Target, the TfoX N-terminal domain-containing protein from Alphaproteobacteria: MKGKWKQSPPELIAAFDAAIAGRPGVERRQMFGCPCAFLKGNMLSGLFQDQMMVRLSEADRAKASLEAAATPFAPGGRPMREYVVLPPEIVADKRKVGAWLKRAIAHVETMPAKKPPKTKDKA

Starting nanobody, numbered sequentially along the chain: QVQLQESGGGLVQPGGSLRLSCAASGDFSSYNQMGWYRQSPGKQRELVATIDPGGNTEHVYSVKGRFTISRENAKNAWYLQMNSLKPEDTGVYYCHASLFELIESWGQGTQVTVSS

Backbone model:
């Protein structure tokens, strides 16, 4: 069936959860059915179908392309400038995926904290 | 890119019903949230309802039990069934799609008027 959403494989979810576990300030969220990780309200990483994306500085995106064969995160052909997709061999290696998440955390740490919505309804 | 077009707005008496439709041109399978927002004159645009690719829905308090969001993937479309309409539901209704907080697309809006 064309256009069907692919759920992230359980092994990908487990690798993602293990890679973000225990990192100070990192919040795991489920956004629109997708696991993702935030630091002070800024997204640093997430899962989109079978892909793990990470938010990196320009310098670290260049390193990821050259050293890890990372590719732009480009759902529907539209690249998200700050994000790259880690290839499966990186994601499967706990040390390597952890190192790239550390770089993503360092990048997002330099950003201002996001403010909560001011008109949010209360239950 | 993805373009969104609303239809189904109009003038209706209190207690009446309308069904809004959003047709997407292009492949919106790259988005992971679809929804409806509304805006009354002089007020901020507010969320009404959302639906994700897994079919999970969320509705704001003021419309729970009266409005239902749904989708039809084969037609690249989602809908808002609006029942038991009240004058306070009057406003411009926008369909919306997003990929996390990264990108979003908006329709042009369709007017819903509930005469008191």
């Amino acid at each position: 069936m064309k256009g069907k959403w692919k759920q992230s494989p359980p092994e990908l979810i487990a690798a993602f959860d293990a890679a973000i576990a225990g990192r100070p300030g990192v919040e795991r969220r489920q956004m629109f059915g997708c696991p993702c990780a935030f630091l002070k309200g800024n997204m640093l990483s997430g899962l989109f179908q079978d892909q793990m994306m990470v938010r990196l500085s320009e310098a670290d995106r260049a390193k990821a392309s050259l050293e890890a064969a990372a590719t732009p995160f480009a759902p529907g052909g539209r690249p998200m400038r700050e994000y790259v997709v880690l290839p499966p061999e990186i994601v499967a290696d706990k040390r390597k995926v952890g190192a790239w998440l550390k770089r993503a955390i360092a990048h997002v740490e330099t950003m201002p904290a996001k403010k909560p919505p001011k008109t949010k309804d209360k239950a | 890119q993805v373009q969104l077009q609303e239809s189904g707005g109009g003038l209706v008496q209190p207690g009446g019903s309308l069904r809004l439709s959003c047709a997407a041109s292009g492949d919106f399978s790259s988005y992971n949230q679809m929804g409806w927002y509304r805006q009354s004159p002089g007020k901020q645009r507010e969320l009404v309802a959302t639906i994700d690719p897994g079919g999970n829905t969320e509705h704001v308090y003021s419309v729970k039990g009266r409005f239902t969001i749904s989708r039809e993937n084969a037609k690249n479309a989602w809908y808002l069934q609006m029942n038991s309409l009240k004058p306070e539901d009057t406003g411009v209704y926008y369909c919306h799609a997003s990929l996390f907080e990264l990108i979003e697309s908006w329709g042009q809006g369709t007017q819903v008027t509930v005469s008191s």

All structures and binding outcomes below were predicted by computation, not measured.

## Design 1

Given p.Ser30Val + p.Ile103Asp, the model expected greatly improved binding. In CDR1, Val30 kept serine's contact with target Pro75 and added Gly76. In CDR3, Ile103 had packed against target Arg78 and Met80; Asp103 retained Met80 and formed a salt bridge with the arginine. Binder Leu102 also gained target Phe73. Both added packing and charge pairing may have helped, and this design became the parent sequence.

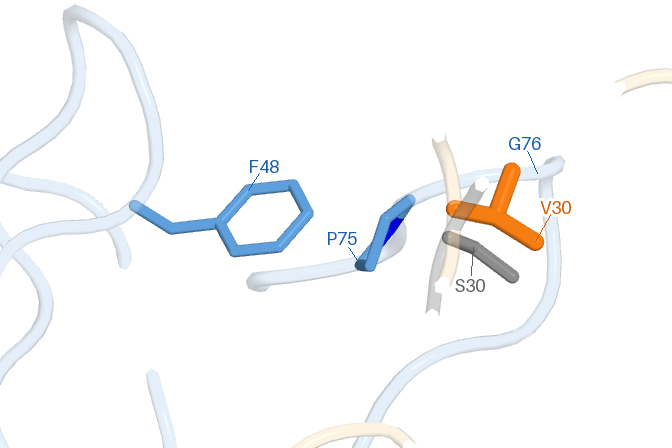
p.Ser30Val beside target Phe48, Pro75 and Gly76, with the old side chain gray, the new one orange and target residues blue. Here and below, any dashes link polar atoms that lie close in one sampled model; the text goes by what most predictions agree on, which may be fewer bonds.

## Design 2

Our model suggested that p.Tyr31Lys + p.Asn32Arg severely hindered recognition of the target. In CDR1, Tyr31 had only grazed target Trp5, whereas Asn32 had nestled against Trp5, Phe32, Cys34 and Phe48. No reliable complex emerged, perhaps because long cationic side chains suited this nonpolar patch poorly. Both changes were dropped.

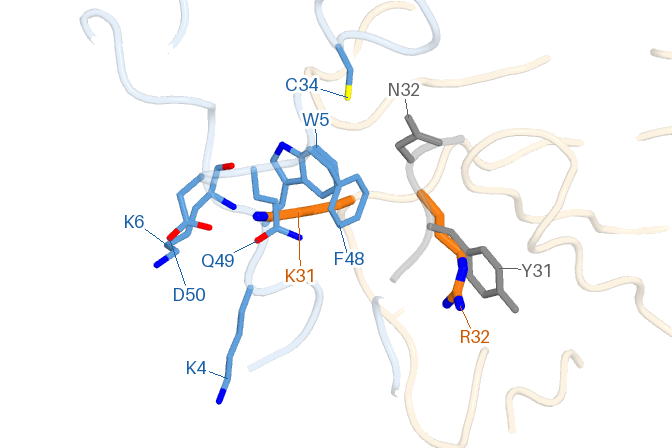
p.Asn32Arg + p.Tyr31Lys overlaid on the parent pose, near target Trp5, Cys34 and Phe48.

## Design 3

According to the model, p.Glu58Gln + p.Leu102Val likely diminished binding sharply. Glu58, in CDR2, had made no consistent contact, while Leu102 had lain against target Phe73, Met80 and Tyr83. The shorter valine may have fallen short of this hydrophobic surface, although the pose was too uncertain to tell. The parent sequence stood.

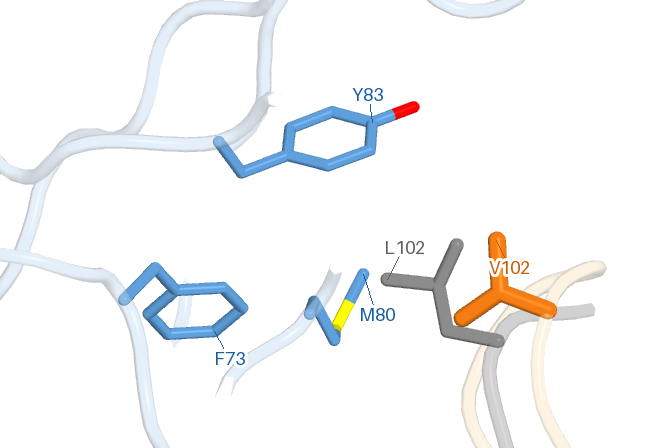
p.Leu102Val with target Phe73, Met80 and Tyr83.

## Design 4

p.Phe28Ile + p.Gln33Arg made predicted binding stronger. Neither residue at CDR1 position 28 engaged the target steadily, Arg33 packed on target Phe32 as glutamine had, and binder Ser29 lost target Gly3. Arginine can interact favorably with aromatic rings, but the contacts did not explain the gain. Both changes entered the parent sequence.

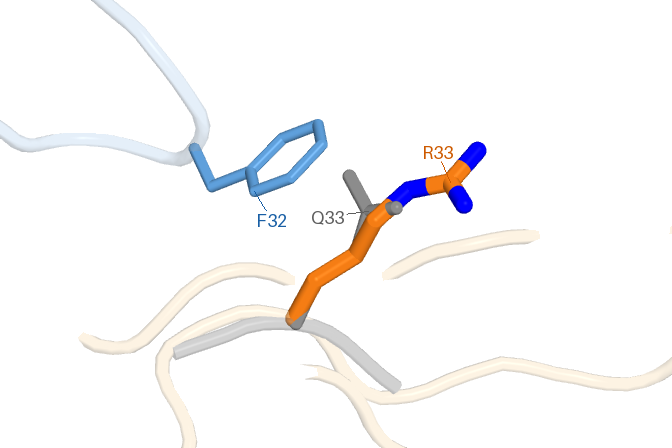
p.Gln33Arg with target Phe32.

## Design 5

Put simply, p.Tyr31Leu + p.Arg33Glu was predicted to make this binder stick much less tightly. The changes removed an aromatic ring lightly touching target Trp5 and Phe48 and reversed the charge beside target Phe32, whose ring face would not favor a carboxylate. No dependable pose remained, and neither change was kept.

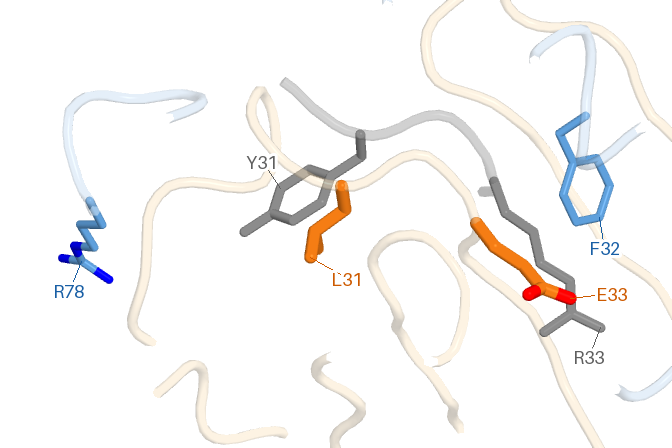
p.Arg33Glu + p.Tyr31Leu with target Phe32 and Arg78.

## Design 6

Given p.Asp27Thr + p.Asn32Ile, the model expected greatly diminished binding. In CDR1, Thr27 lost aspartate's faint contacts with target Gly3 and Lys4, and Ile32 exchanged target Trp5 for Met31. Binder Ser29 lost its backbone hydrogen bond to target Gln49, while Leu99 and Glu101 lost target Phe73 and Met31, respectively. The branched isoleucine may have unsettled neighboring contacts. The parent sequence was retained.

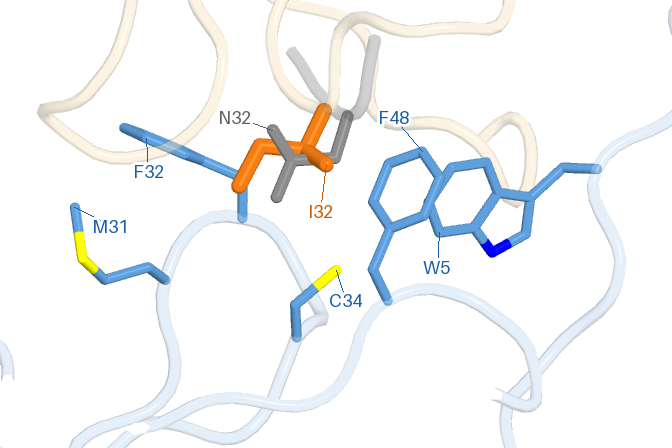
p.Asn32Ile among target Trp5, Met31, Phe32, Cys34 and Phe48.

## Design 7

Our model suggested that p.Val30Met + p.Pro53Asp strongly hindered recognition, and the pair was discarded. Val30 had rested on target Pro75 and Gly76, and Pro53, in CDR2, on target Trp5. The variant could not be placed reliably; methionine may have been too long, or aspartate a poor substitute for proline's nonpolar ring.

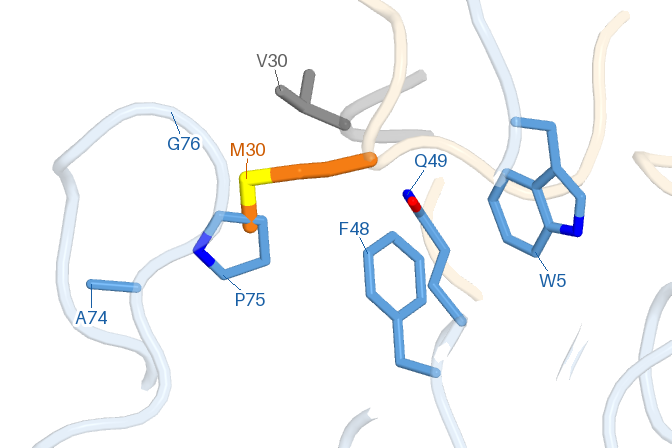
p.Val30Met overlaid on the parent pose, near target Phe48, Pro75 and Gly76.

## Design 8

From what the model said, p.Ser98Thr + p.Leu99Trp likely diminished binding substantially. In CDR3, Ser98 had merely brushed target Phe32, but Leu99 had fitted among target Phe48, Phe73, Pro75 and Met80. Tryptophan plausibly overfilled that space, though no trustworthy pose was obtained. The parent sequence was unchanged.

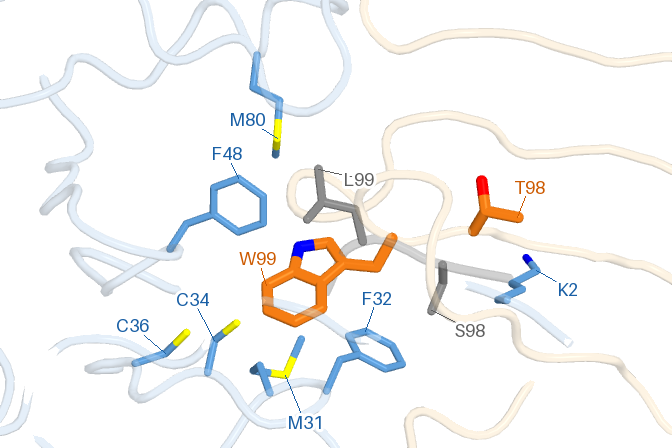
p.Leu99Trp + p.Ser98Thr near target Phe32, Phe48 and Met80.

## Design 9

p.Ser29Phe + p.Asn56Ile made modelled binding stronger. Phe29 preserved serine's contact with target Trp5 and backbone hydrogen bond to Gln49, and extended its packing to Gly3 and Lys4. CDR2 position 56 had no steady contact before or after, and binder Asp52 lost its packing on target Phe32. The ring's wider coverage was the likelier, though untested, explanation. This design became the parent sequence.

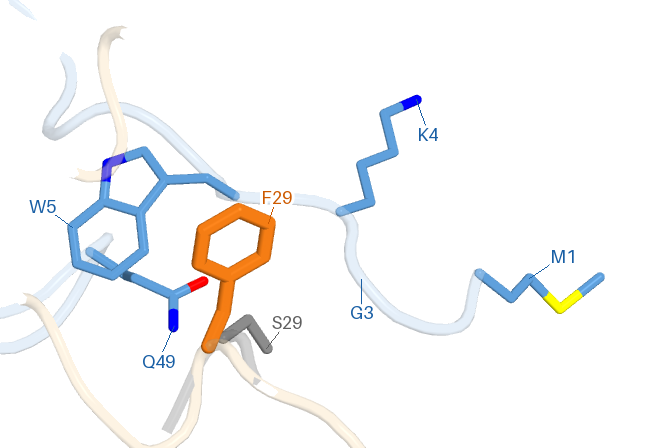
p.Ser29Phe with target Gly3, Lys4, Trp5 and Gln49.

## Design 10

Put simply, p.Phe29Trp + p.Leu99Glu was expected to make this binder hold the target far less tightly. It enlarged the ring covering target Gly3, Lys4 and Trp5 and introduced a charge where leucine had met target Phe48, Phe73, Pro75 and Met80. Burying that charge would probably be costly. The pose was unresolved, and both changes were dropped.

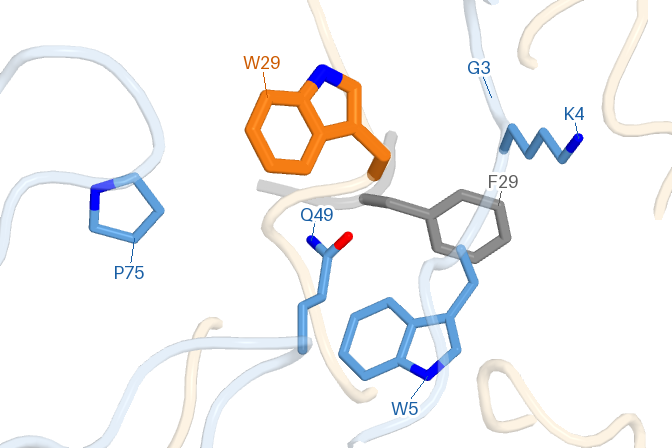
p.Phe29Trp overlaid on the parent pose, near target Gly3, Lys4 and Trp5.

## Design 11

Given p.Tyr31Leu + p.Asp52Tyr, the model expected much poorer binding, with no reliable pose. Tyr31 had only skimmed target Trp5 and Phe48, and Asp52 target Phe32 and Gly33. Such light contacts explained little, although altered loop shape or crowding was possible. The parent sequence stood.

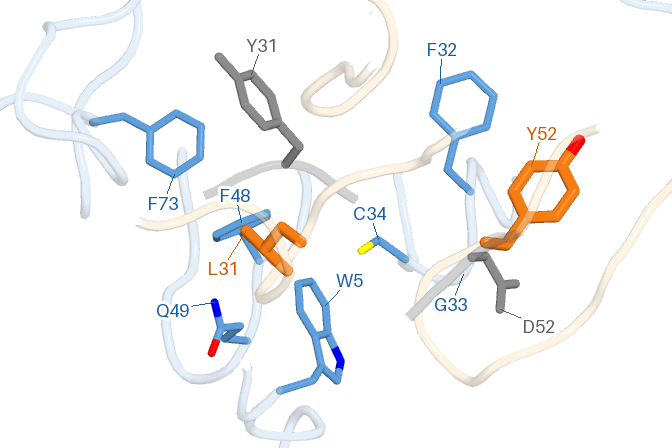
p.Tyr31Leu + p.Asp52Tyr overlaid on the parent pose, near target Trp5, Phe32, Gly33 and Phe48.

## Design 12

Our model suggested that p.Val30Gly + p.Asp103Leu severely hindered recognition. Gly30 only grazed target Pro75 and Gly76, where valine had packed. Leu103 still touched target Arg78 but lost the salt bridge and Met80. Binder Leu102 lost target Phe73, although Asp52 regained target Phe32. This largely undid the interactions gained in design 1, and neither change was kept.

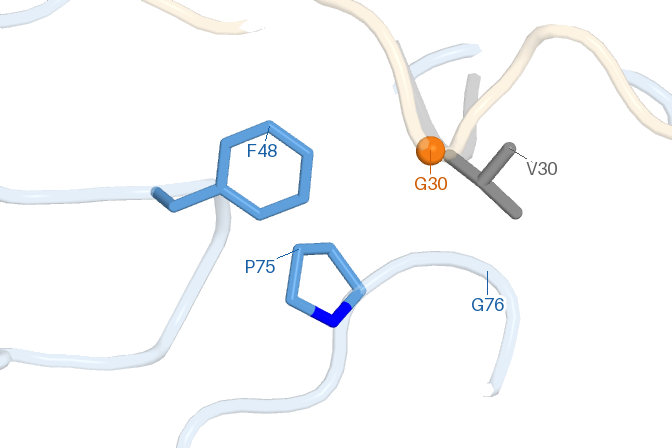
p.Val30Gly with target Phe48, Pro75 and Gly76.

## Design 13

By the model's account, p.Asp27Asn + p.Asn32Phe likely diminished binding greatly. Asp27 had hydrogen-bonded to the backbone of target Gly3, and Asn32 had sat among target Trp5, Phe32, Cys34 and Phe48. No credible pose emerged, suggesting that aromatic surroundings did not guarantee room for another ring. The parent sequence was retained.

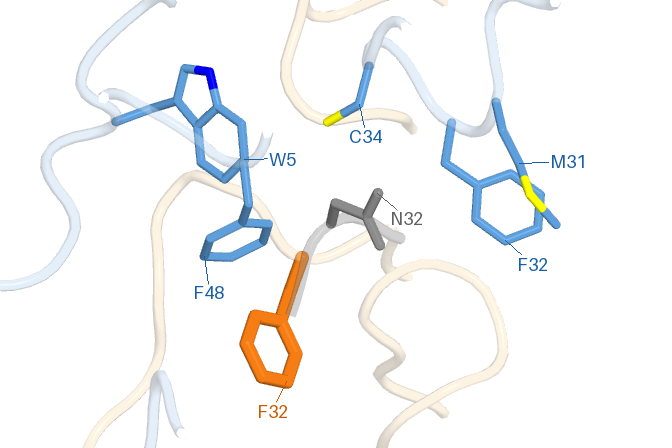
p.Asn32Phe overlaid on the parent pose, among target Trp5, Phe32, Cys34 and Phe48.

## Design 14

p.Leu99Trp + p.Phe100Leu made predicted binding far weaker, and the pair was rejected. In CDR3, Phe100 had filled a hydrophobic site formed by target Met31, Cys34, Cys36, Met43, Phe48 and Met53. Leucine may have underfilled it while tryptophan crowded the adjacent Leu99 site, but the pose remained uncertain.

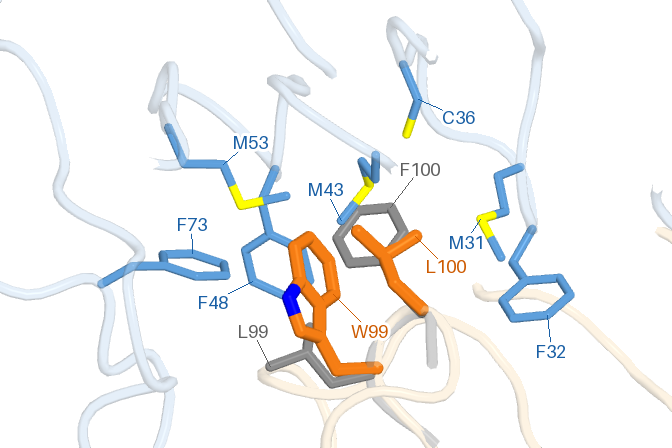
p.Phe100Leu + p.Leu99Trp overlaid on the parent pose, near target Met31, Met43, Phe48, Met53 and Phe73.

## Design 15

Put simply, p.Tyr31Phe + p.Asp103His was predicted to make this binder stick less tightly. Phe31 still grazed target Trp5. His103 packed on target Arg78 and hydrogen-bonded to the Pro79 backbone, but lacked aspartate's salt bridge. Binder Glu101 also lost its bridge to target Lys114, and Leu99 lost target Phe73, while Phe100 traded target Met43 for Met80. The new contacts apparently did not compensate, so the parent sequence stood.

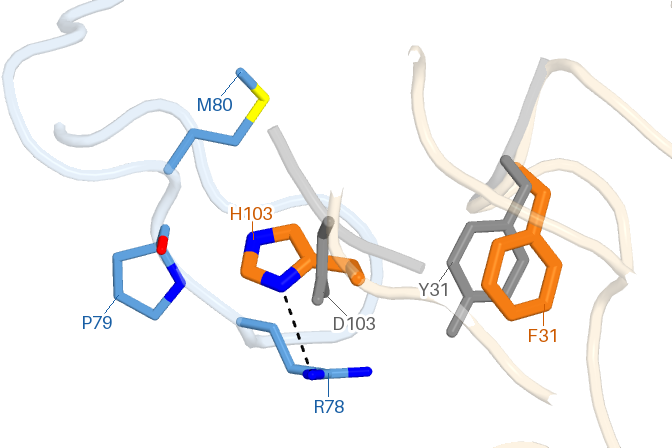
p.Asp103His + p.Tyr31Phe with target Arg78, Pro79 and Met80.

## Design 16

Given p.Arg33Thr + p.Glu101Gly, the model expected sharply diminished binding. Arg33 had leaned on target Phe32, while Glu101, in CDR3, had packed on target Met31 and paired with Lys114. Threonine has less reach, and glycine can supply neither side-chain interaction, which may explain the absence of a reliable pose. Neither change was carried forward.

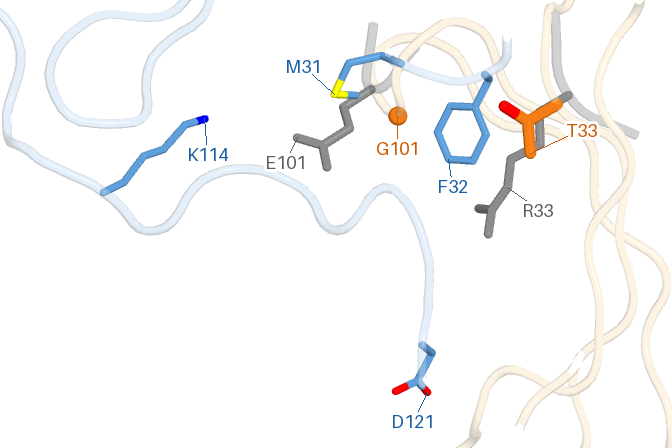
p.Glu101Gly + p.Arg33Thr with target Met31, Phe32 and Lys114.

## Design 17

Our model suggested that p.Asn32Ala + p.Pro53Ser greatly hindered recognition. Both original residues had packed on target Trp5, and Asn32 also on Phe32, Cys34 and Phe48. The smaller replacements may have left gaps or loosened the loops, though the complex could not be modelled confidently. Both were discarded.

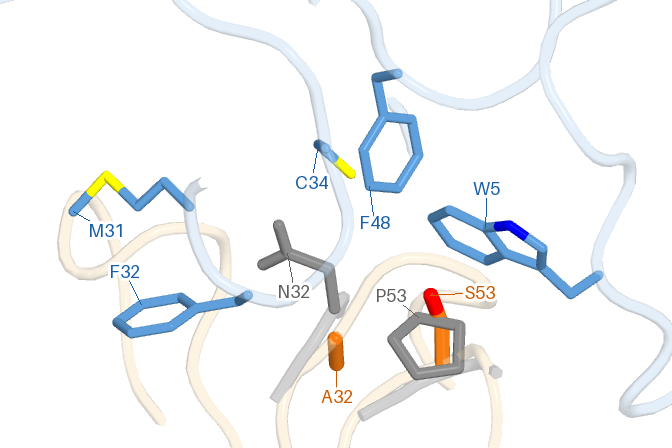
p.Asn32Ala + p.Pro53Ser overlaid on the parent pose, near target Trp5, Phe32, Cys34 and Phe48.

## Design 18

From what the model said, p.Tyr31Ser + p.Asp103Asn likely diminished binding markedly. Serine removed the ring bordering target Trp5 and Phe48, and asparagine kept aspartate's shape without the charge that had paired with target Arg78. Either loss could have left the pose unresolved. The parent sequence was unchanged.

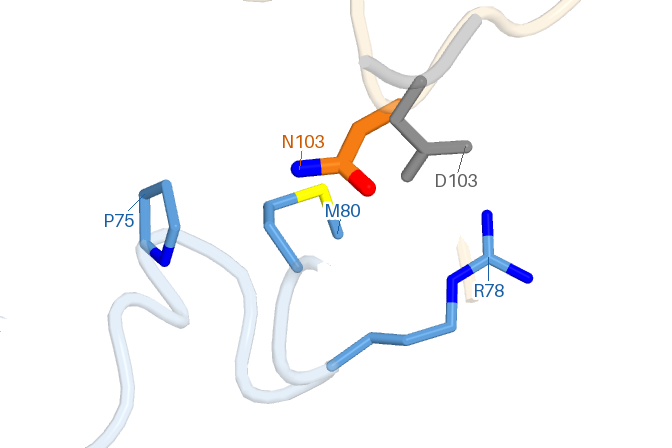
p.Asp103Asn overlaid on the parent pose, near target Pro75, Arg78 and Met80.

## Design 19

p.Pro53Leu + p.Asp103Tyr made predicted binding much weaker. Leu53 kept target Trp5 and added a backbone hydrogen bond with Phe32. Tyr103 packed on target Arg78 and Met80 and hydrogen-bonded to the Pro75 backbone, but lost the salt bridge. Binder Ile28 and Met34 gained target Trp5 as Asn32 lost it, and Leu99 and Phe100 lost target Met80 and Met43, respectively. New peripheral contacts seemingly could not offset these losses, and the changes were dropped.

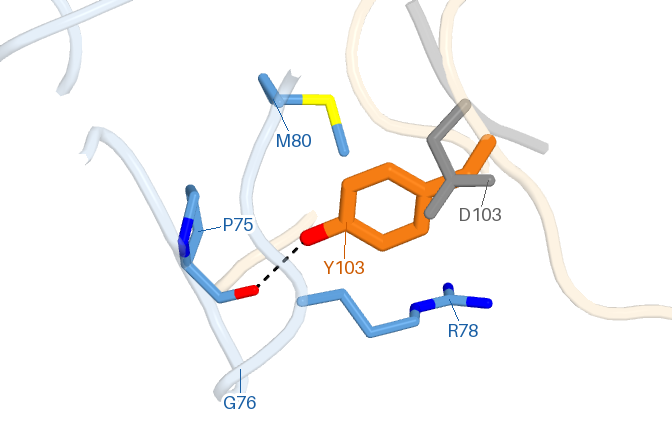
p.Asp103Tyr with target Pro75, Gly76, Arg78 and Met80.

## Final sequence and target preferences

Design 9 was the best overall, with a confidently modelled interface and far stronger predicted binding than the starting nanobody. It carried p.Phe28Ile + p.Ser29Phe + p.Ser30Val + p.Gln33Arg + p.Asn56Ile + p.Ile103Asp.

Final sequence: QVQLQESGGGLVQPGGSLRLSCAASGDIFVYNRMGWYRQSPGKQRELVATIDPGGITEHVYSVKGRFTISRENAKNAWYLQMNSLKPEDTGVYYCHASLFELDESWGQGTQVTVSS

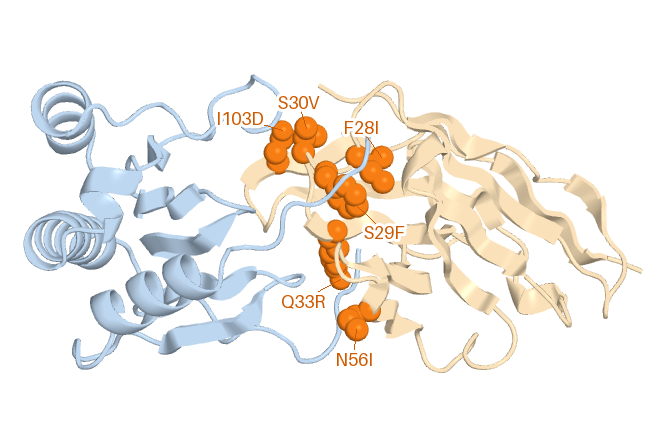
The final complex, with the target pale blue, the binder pale orange and side chains differing from the start as orange spheres.

Because changes came in pairs, preferences at single positions were inferred. The predictions favored a hydrophobic CDR3 core: binder Phe100 in the target's methionine- and cysteine-rich site, with Leu99 and Leu102 against target Phe73 and Met80. They also favored acidic residues alongside it, with binder Glu101 paired to target Lys114 and Asp103 to target Arg78.

In CDR1 and CDR2, the predictions favored Phe29 over the target's N-terminal segment, compact nonpolar Val30 against target Pro75, small polar Asn32 and rigid Pro53 beside target Trp5, and Arg33 against target Phe32. Binder Asp27 and Tyr31 appeared worth preserving despite few contacts, whereas Ile28 and Ile56 had no evident interface role. The predictions disfavored bulk or charge at binder position 99, smaller residues at 100 and 102, replacement of Asn32 or Pro53, and loss of either salt bridge, even in exchange for new hydrogen bonds.